Tuning a nanobody against a bacterial YchJ-like protein

A surface that mixes aromatic and aliphatic side chains with amides, charges and exposed backbone poses a chemical problem: a binder must cover the oily parts while compensating polar groups for the water it displaces. Here that surface spans helices, strands and loops of a bacterial YchJ-like middle NTF2-like domain-containing protein, and the binder is a nanobody. All structures, and the effect of every sequence change, are computed predictions rather than measurements.

Target sequence: MNCPCGNSQQSYETCCKKFHEGTPPSTAIELMRSRYSAYALKNADYIMDTTHPKSPYFEKKRTRWKHAILMFCNQNTFNQLEILDYGENWVHFKAYVSDFVLNEKSTFEKINQRWFYLKGELSQKATNPG

Starting nanobody: QVQLQESGGGSVQAGGSLKLSCAASGRTSDIYIMGWFRQAPGQDREFVATIDLSGSTRYADSVKGRFTISRDNAKNTGYLQMNSLKPEDTAVYYCAALEYKGLGWYGLKIYWGQGTQVTVSS

Here is the predicted structure of the unmutated complex.
Amino acid sequence: MNCPCGNSQQSYETCCKKFHEGTPPSTAIELMRSRYSAYALKNADYIMDTTHPKSPYFEKKRTRWKHAILMFCNQNTFNQLEILDYGENWVHFKAYVSDFVLNEKSTFEKINQRWFYLKGELSQKATNPG
Amino acid sequence: QVQLQESGGGSVQAGGSLKLSCAASGRTSDIYIMGWFRQAPGQDREFVATIDLSGSTRYADSVKGRFTISRDNAKNTGYLQMNSLKPEDTAVYYCAALEYKGLGWYGLKIYWGQGTQVTVSS
Repeated sequence: MNCPCGNSQQSYETCCKKFHEGTPPSTAIELMRSRYSAYALKNADYIMDTTHPKSPYFEKKRTRWKHAILMFCNQNTFNQLEILDYGENWVHFKAYVSDFVLNEKSTFEKINQRWFYLKGELSQKATNPG
Repeated sequence: QVQLQESGGGSVQAGGSLKLSCAASGRTSDIYIMGWFRQAPGQDREFVATIDLSGSTRYADSVKGRFTISRDNAKNTGYLQMNSLKPEDTAVYYCAALEYKGLGWYGLKIYWGQGTQVTVSS
């Protein structure tokens, strides 16, 4: 089956599975793609484990956080991920989730050779529902 | 600021039925998904069911065919119809609401009710 992240039509087994099993992503883009796949596969632990401790979205109450992630994953289909632009520590993307599109610039930080999601920002000039 | 208040819990014998309600108040226009979780003593909260604004539903395997989630958007109220109840359904049932403001998966905020006890005796 194709990997949910859509990377070059690779299967999950040859694409994001290794990251979900413990291999650290080498780049912010790899982390971003592996987190998208984790949402699509309801892997809440991966989302929590790859969120920076200083992220405004980090929730200290892990069980509460896991339930929120699962509620979101259970209700939605993750249809497509489109990378628009990127730098060393940021990715600008569209995620097609159910009947809406998330247009976001995410920023990441590398700590001890591991990448973490830090935060996301919507561009007011770049917001596009379609 | 969303407040959730559950009602309809109680005691019933196995095979019986109960209907739970969850009234939402406050900034309810921000609620995208409503749902129910349950918690038995000494365990984590367990997913039971969710419903979105369009009426699309999801259920845990353990309750499929026995429980039905619904919502009345005009009343900002969610419901959980529980049929064919079993002793293992005994738990505190929590209403949950997930706020979405276009931030997607990274900025999820969940609101919880205070819980309502459901007890199913053999």

Numbering runs sequentially along each chain, without an antibody scheme. Every swap is in the nanobody, and each variant is built on and compared with the incumbent, the best design so far.

In the starting model, binder Trp105 in CDR3 sits among target Tyr36, Tyr39, Phe72, Phe78, Phe93, Ala95 and Val97. Binder Leu98 and Ile110 lie along a target helix, and CDR2 hydrogen-bonds to target Gln75.

The first variant swaps threonine 50 to leucine and tyrosine 106 to leucine, and ranks far lower. In CDR2, Thr50 hydrogen-bonds to target Gln75, while Tyr106 in CDR3 bonds to target Glu104 and rests against target Tyr57 and Tyr117. Leucine can supply neither bond, a plausible cost, but the variant has no reliable placement in which to check this.

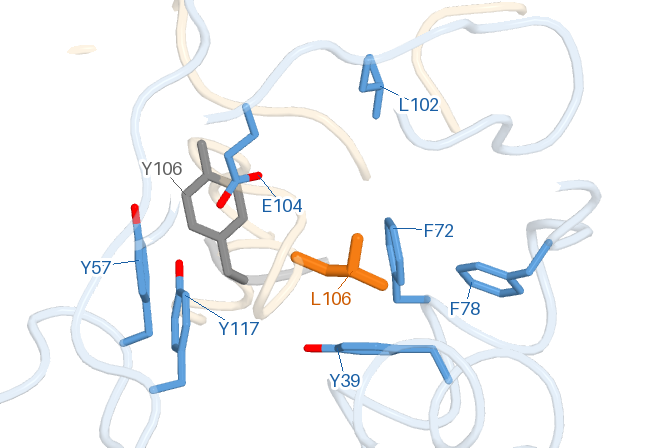
Tyrosine 106 to leucine near target Tyr57, Glu104 and Tyr117, with the old side chain gray, the new one orange and target residues blue. Here and below, any dashes link polar atoms that lie close in one sampled model; the text counts only contacts that most of the models share.

Swapping leucine 103 to arginine and glycine 107 to asparagine, both in CDR3, is predicted to be strongly beneficial. Binder Leu103 touches only target Leu122. Arginine keeps that contact, extends along target Gln124, Lys125 and Ala126, and hydrogen-bonds to the backbone of the first two. Its long stem and polar tip seem to suit an oily residue beside exposed carbonyls. Binder Asn107 makes no persistent contact, though it could affect loop shape, so credit belongs to the pair. Both enter the incumbent.

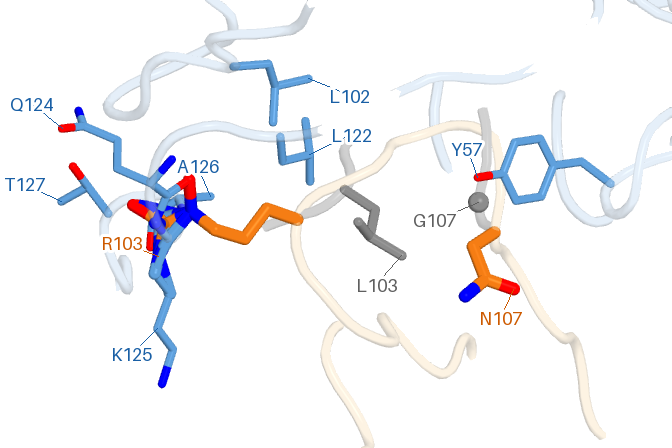
Leucine 103 to arginine and glycine 107 to asparagine, with target Tyr57, Leu122, Gln124 and Lys125.

With arginine 103 to leucine and isoleucine 110 to glycine, the design comes out far behind. The reversion gives up the backbone bonds, and glycine abandons the CDR3 contacts with target Arg64, His67, Ala68 and Met71. Both losses probably matter, and glycine may also loosen the loop.

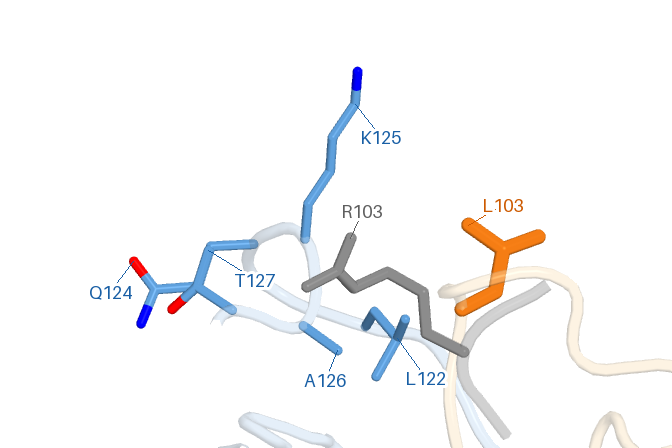
Arginine 103 to leucine beside target Leu122, Gln124 and Lys125.

Changing tyrosine 32 to aspartate in CDR1 and serine 54 to aspartate in CDR2 ranks lower. Binder Tyr32 lies against target Pro129, which binder Ser54 only grazes. The variant docks differently, with its Asp32 on target Leu122. A carboxylate is a poor partner for leucine, which may contribute.

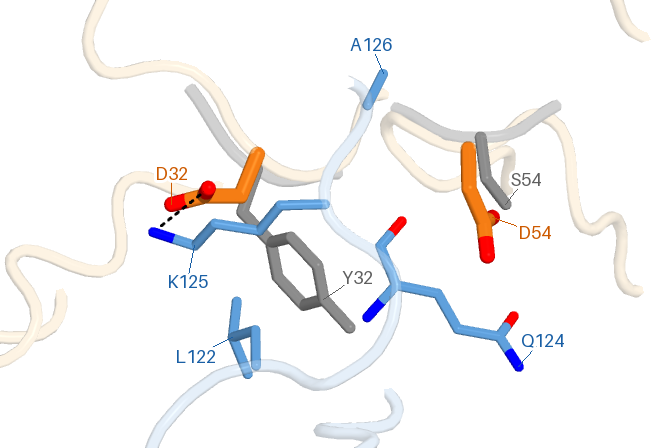
Tyrosine 32 and serine 54 to aspartate near target Leu122 and Ala126, with the old binder overlaid on the new pose.

A variant combining aspartate 52 to asparagine, serine 56 to tryptophan and leucine 98 to isoleucine is predicted to be strongly deleterious. In CDR2, Asn52 loses a hydrogen bond to target Gln75, while Trp56 keeps its backbone bond and reaches target Ser98. In CDR3, Ile98 still meets target Ala68 and Met71 but misses Phe72. Branching closer to the backbone may fit this helix less well, although the swap is not tested alone.

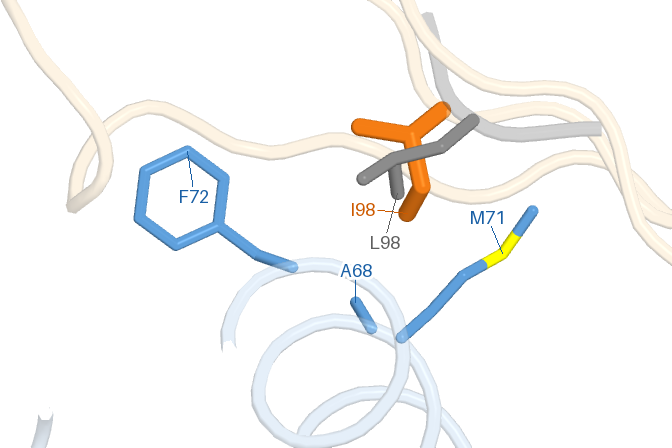
Leucine 98 to isoleucine with target Ala68, Met71 and Phe72.

Aspartate 52 to glutamate with arginine 103 to proline comes out behind. Binder Glu52 stays against target Gln75 without the hydrogen bond, and binder Pro103 retains only target Leu122. Proline has no donor to offer the target backbone, a likely part of the cost.

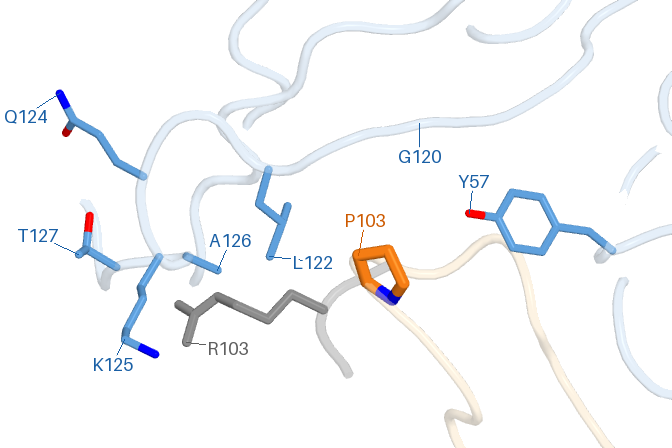
Arginine 103 to proline near target Leu122, Gln124 and Lys125.

Swapping isoleucine 33 to phenylalanine, isoleucine 51 to serine and serine 56 to histidine ranks far lower. In CDR1, Ile33 covers target Met71 and Gln75, whereas the phenylalanine meets target Phe100 in a shifted pose. Both altered CDR2 positions lose their backbone bonds to target Gln75. Even backbone bonds, it appears, depend on side chains that keep the loop in position.

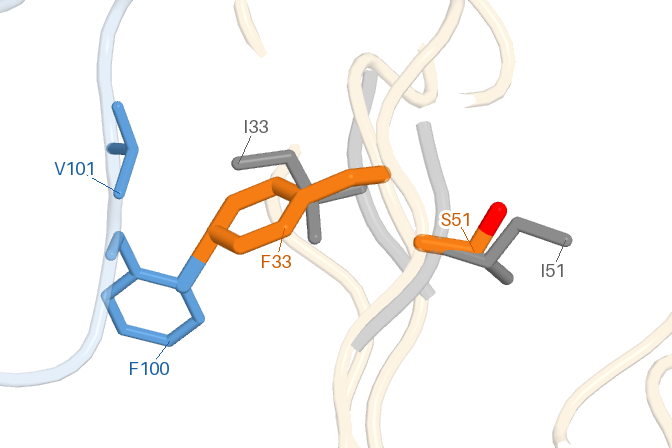
Isoleucine 33 to phenylalanine and isoleucine 51 to serine near target Phe100 and Val101, with the old binder overlaid on the new pose.

Isoleucine 33 to lysine plus tryptophan 105 to isoleucine falls far behind, and the prediction settles on no dependable complex. The old contacts suggest two problems: lysine brings a charge toward target Met71, and isoleucine is probably too small to fill the target's aromatic pocket.

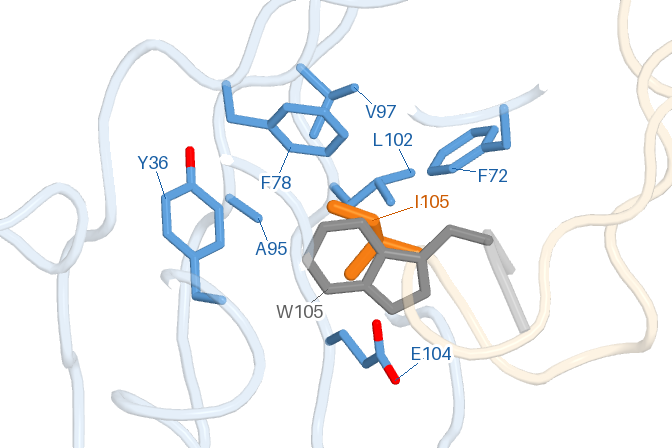
Tryptophan 105 to isoleucine among target Tyr36, Phe72, Phe78 and Val97.

For serine 54 to arginine, leucine 98 to phenylalanine and glycine 104 to isoleucine, the predicted effect is strongly deleterious. No trustworthy pose emerges. Of the replaced residues, only Leu98 is firmly engaged, so a ring may crowd the target helix. Losing glycine could also strain CDR3 beside its Trp105.

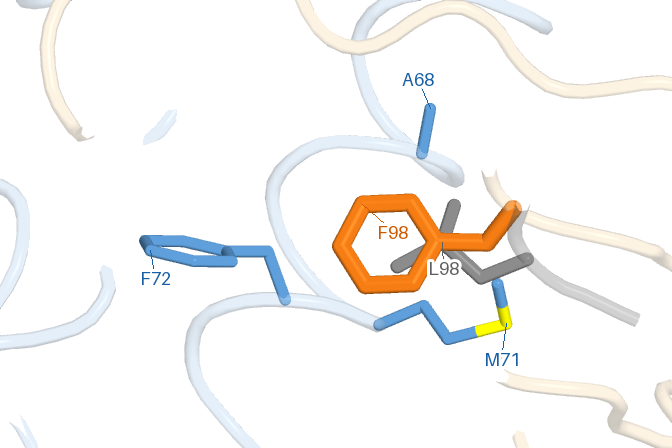
Leucine 98 to phenylalanine with target Ala68, Met71 and Phe72.

The variant with isoleucine 33 to alanine and leucine 98 to methionine ranks far lower. Both original side chains rest on target Met71, and the new contacts cannot be modelled reliably. Alanine is shorter and methionine more flexible, which suggests that this patch needs a particular shape as well as hydrophobicity.

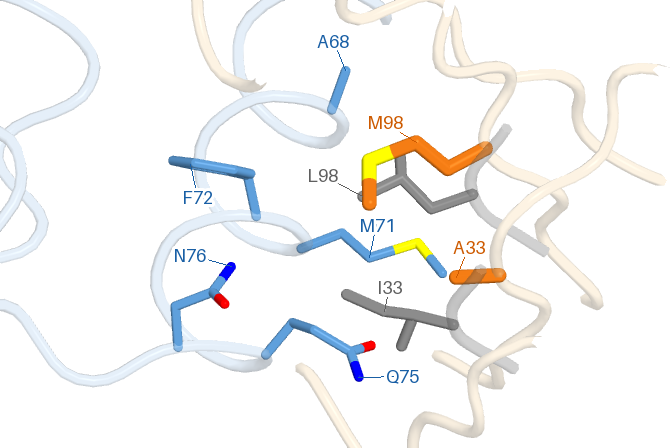
Isoleucine 33 to alanine and leucine 98 to methionine near target Met71, Phe72 and Gln75.

Pairing tyrosine 32 to leucine with leucine 98 to phenylalanine puts the design far behind, with its placement uncertain. One swap removes the ring next to target Pro129, and the other adds bulk at the helix. Binder Phe98 has now fared badly with different partners, which casts suspicion on it without isolating it.

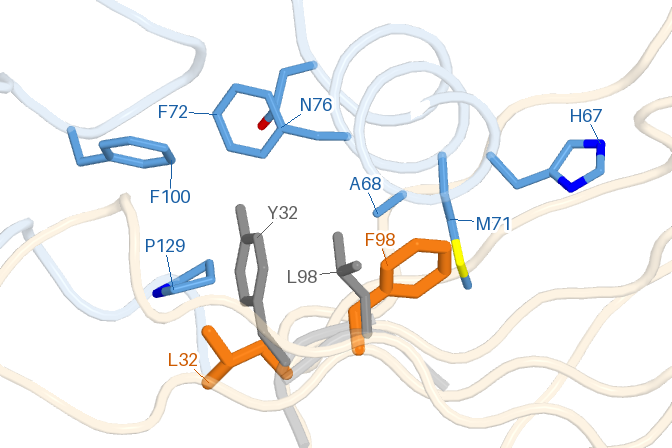
Tyrosine 32 to leucine and leucine 98 to phenylalanine near target Met71, Phe72 and Pro129, with the variant overlaid on the earlier pose.

Arginine 58 to lysine with tryptophan 105 to tyrosine is predicted to be strongly deleterious. In CDR2, Lys58 keeps target Asn74 but loses Gln75, including a bond to its backbone. Binder Tyr105 reaches only target Tyr39 and Leu102, leaving most of the pocket untouched. Swaps that look conservative can evidently remove much of an interface.

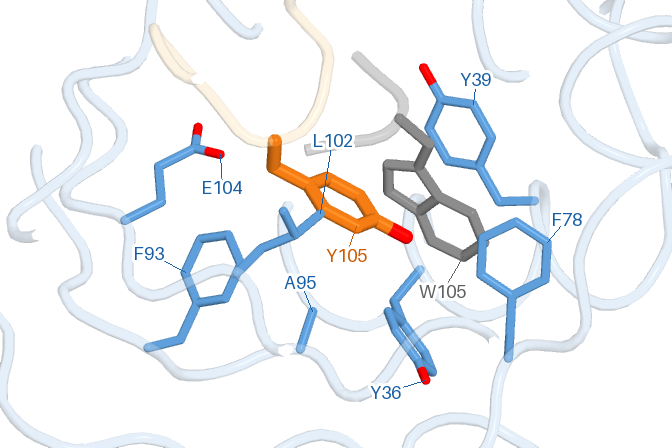
Tryptophan 105 to tyrosine among target Tyr36, Tyr39, Phe93 and Leu102, with the old binder overlaid on the new pose.

Changing arginine 103 to threonine, tyrosine 106 to isoleucine and leucine 108 to arginine, all in CDR3, ranks far lower. Threonine merely brushes the target, isoleucine trades target Glu104 for Tyr39, and the new arginine keeps target Phe72 but loses Ala68. Binder Trp105 also loses target Phe93, so the whole loop may be less well seated.

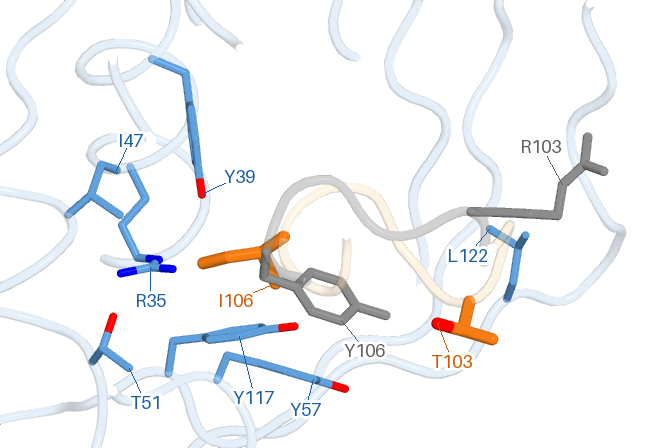
Tyrosine 106 to isoleucine and arginine 103 to threonine with target Tyr39, Tyr57, Tyr117 and Leu122.

Together, aspartate 52 to glutamate, arginine 103 to proline and lysine 109 to tyrosine come out behind. The nanobody adopts another pose, its Glu52 leaving target Gln75 and its Pro103 lying against target Tyr57. Binder position 109 holds no lasting contact before or after, so the tyrosine seems to offer nothing in return for the lost bonds.

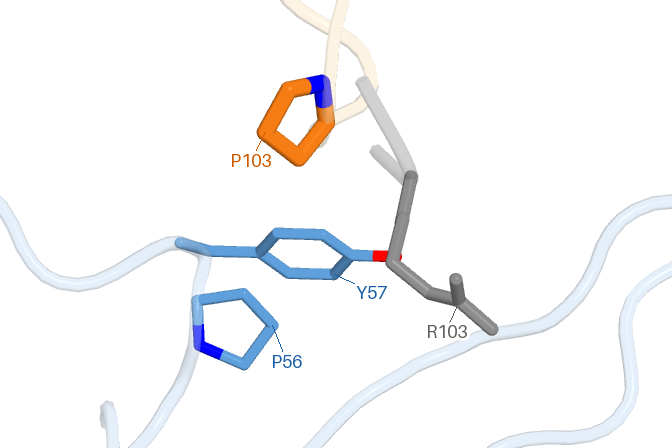
Arginine 103 to proline near target Pro56 and Tyr57, with the old binder overlaid on the new pose.

A variant carrying threonine 50 to isoleucine, leucine 98 to arginine and glycine 102 to proline ranks far lower. Its docking is unresolved, leaving the old contacts as the guide. Isoleucine lacks a hydroxyl to offer target Gln75, and arginine would bring a charge to target Ala68, Met71 and Phe72. Binder Gly102 only skims target Leu122, but proline there could distort CDR3.

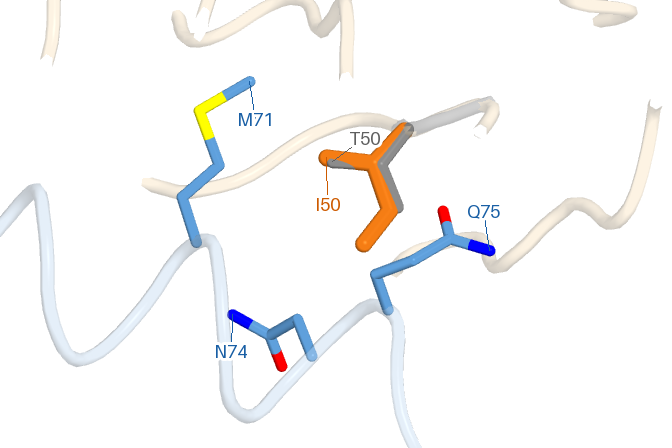
Threonine 50 to isoleucine near target Met71, Asn74 and Gln75, with the variant overlaid on the earlier pose.

Swapping aspartate 52 to asparagine, lysine 101 to arginine and lysine 109 to arginine ranks higher. Binder Asn52 gives up the hydrogen bond to target Gln75 but stays against it and adds target Gly130, while binder Tyr100 gains target Pro129. In CDR3, Arg101 remains unengaged, and Arg109 now lies against target Arg64 despite their like charges. Added packing may outweigh that repulsion, though the contacts do not single out a cause. All three swaps join the incumbent.

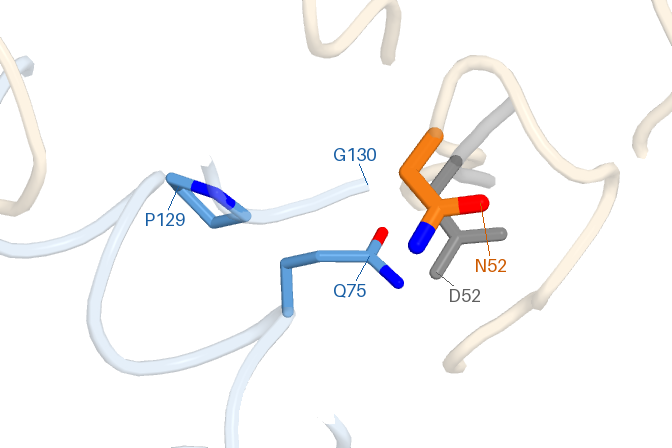
Aspartate 52 to asparagine with target Gln75, Pro129 and Gly130.

Serine 54 to tryptophan with asparagine 107 to phenylalanine comes out far behind in the prediction. Binder Trp54 reaches target Asn128 where serine has no regular partner, and binder Phe107 adds target Pro56 to the asparagine's contact with target Tyr57. Meanwhile, binder Asn52 loses target Gly130, and binder Tyr100 loses target Phe72 and Pro129. The large rings may win their contacts by displacing others.

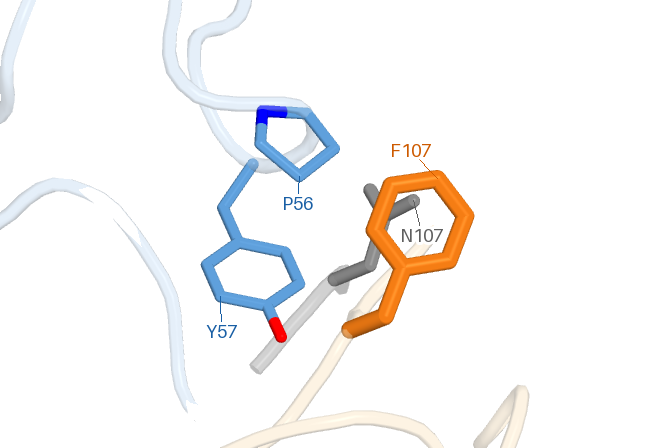
Asparagine 107 to phenylalanine beside target Pro56 and Tyr57.

The best design overall carries leucine 103 to arginine, glycine 107 to asparagine, aspartate 52 to asparagine, and lysines 101 and 109 to arginine. It ranks far higher than the start, with moderate confidence in its predicted interface.

Final nanobody: QVQLQESGGGSVQAGGSLKLSCAASGRTSDIYIMGWFRQAPGQDREFVATINLSGSTRYADSVKGRFTISRDNAKNTGYLQMNSLKPEDTAVYYCAALEYRGRGWYNLRIYWGQGTQVTVSS

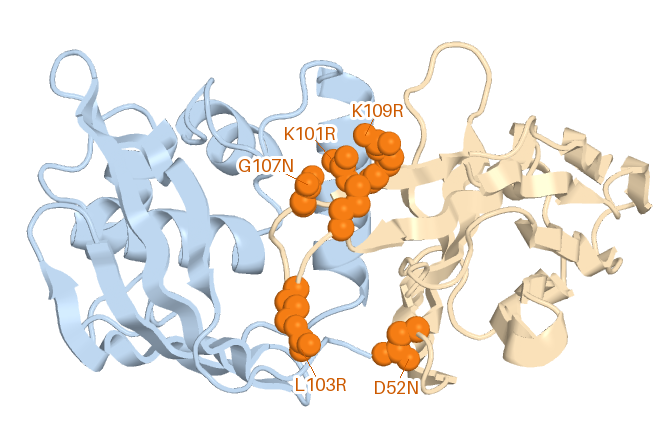
The whole final complex, with the target pale blue, the binder pale orange and side chains that differ from the start as orange spheres.

Against this target, the predictions favor a binder with tryptophan at 105 to fill the aromatic pocket, tyrosine at 106 to meet target Tyr57 and Glu104, and arginine at 103 to reach the target backbone beyond Leu122. Along the target helix they favor the closely fitted aliphatic side chains of binder Ile33, Leu98, Leu108 and Ile110, with binder Thr50, Ser56 and Arg58 hydrogen-bonding to target Gln75. Binder position 52 accommodates aspartate or asparagine. Because the swaps come in groups, each preference is an inference, but the pattern argues against shrinking the pocket residue, reshaping or charging the aliphatic patch, and adding bulky rings at the rim.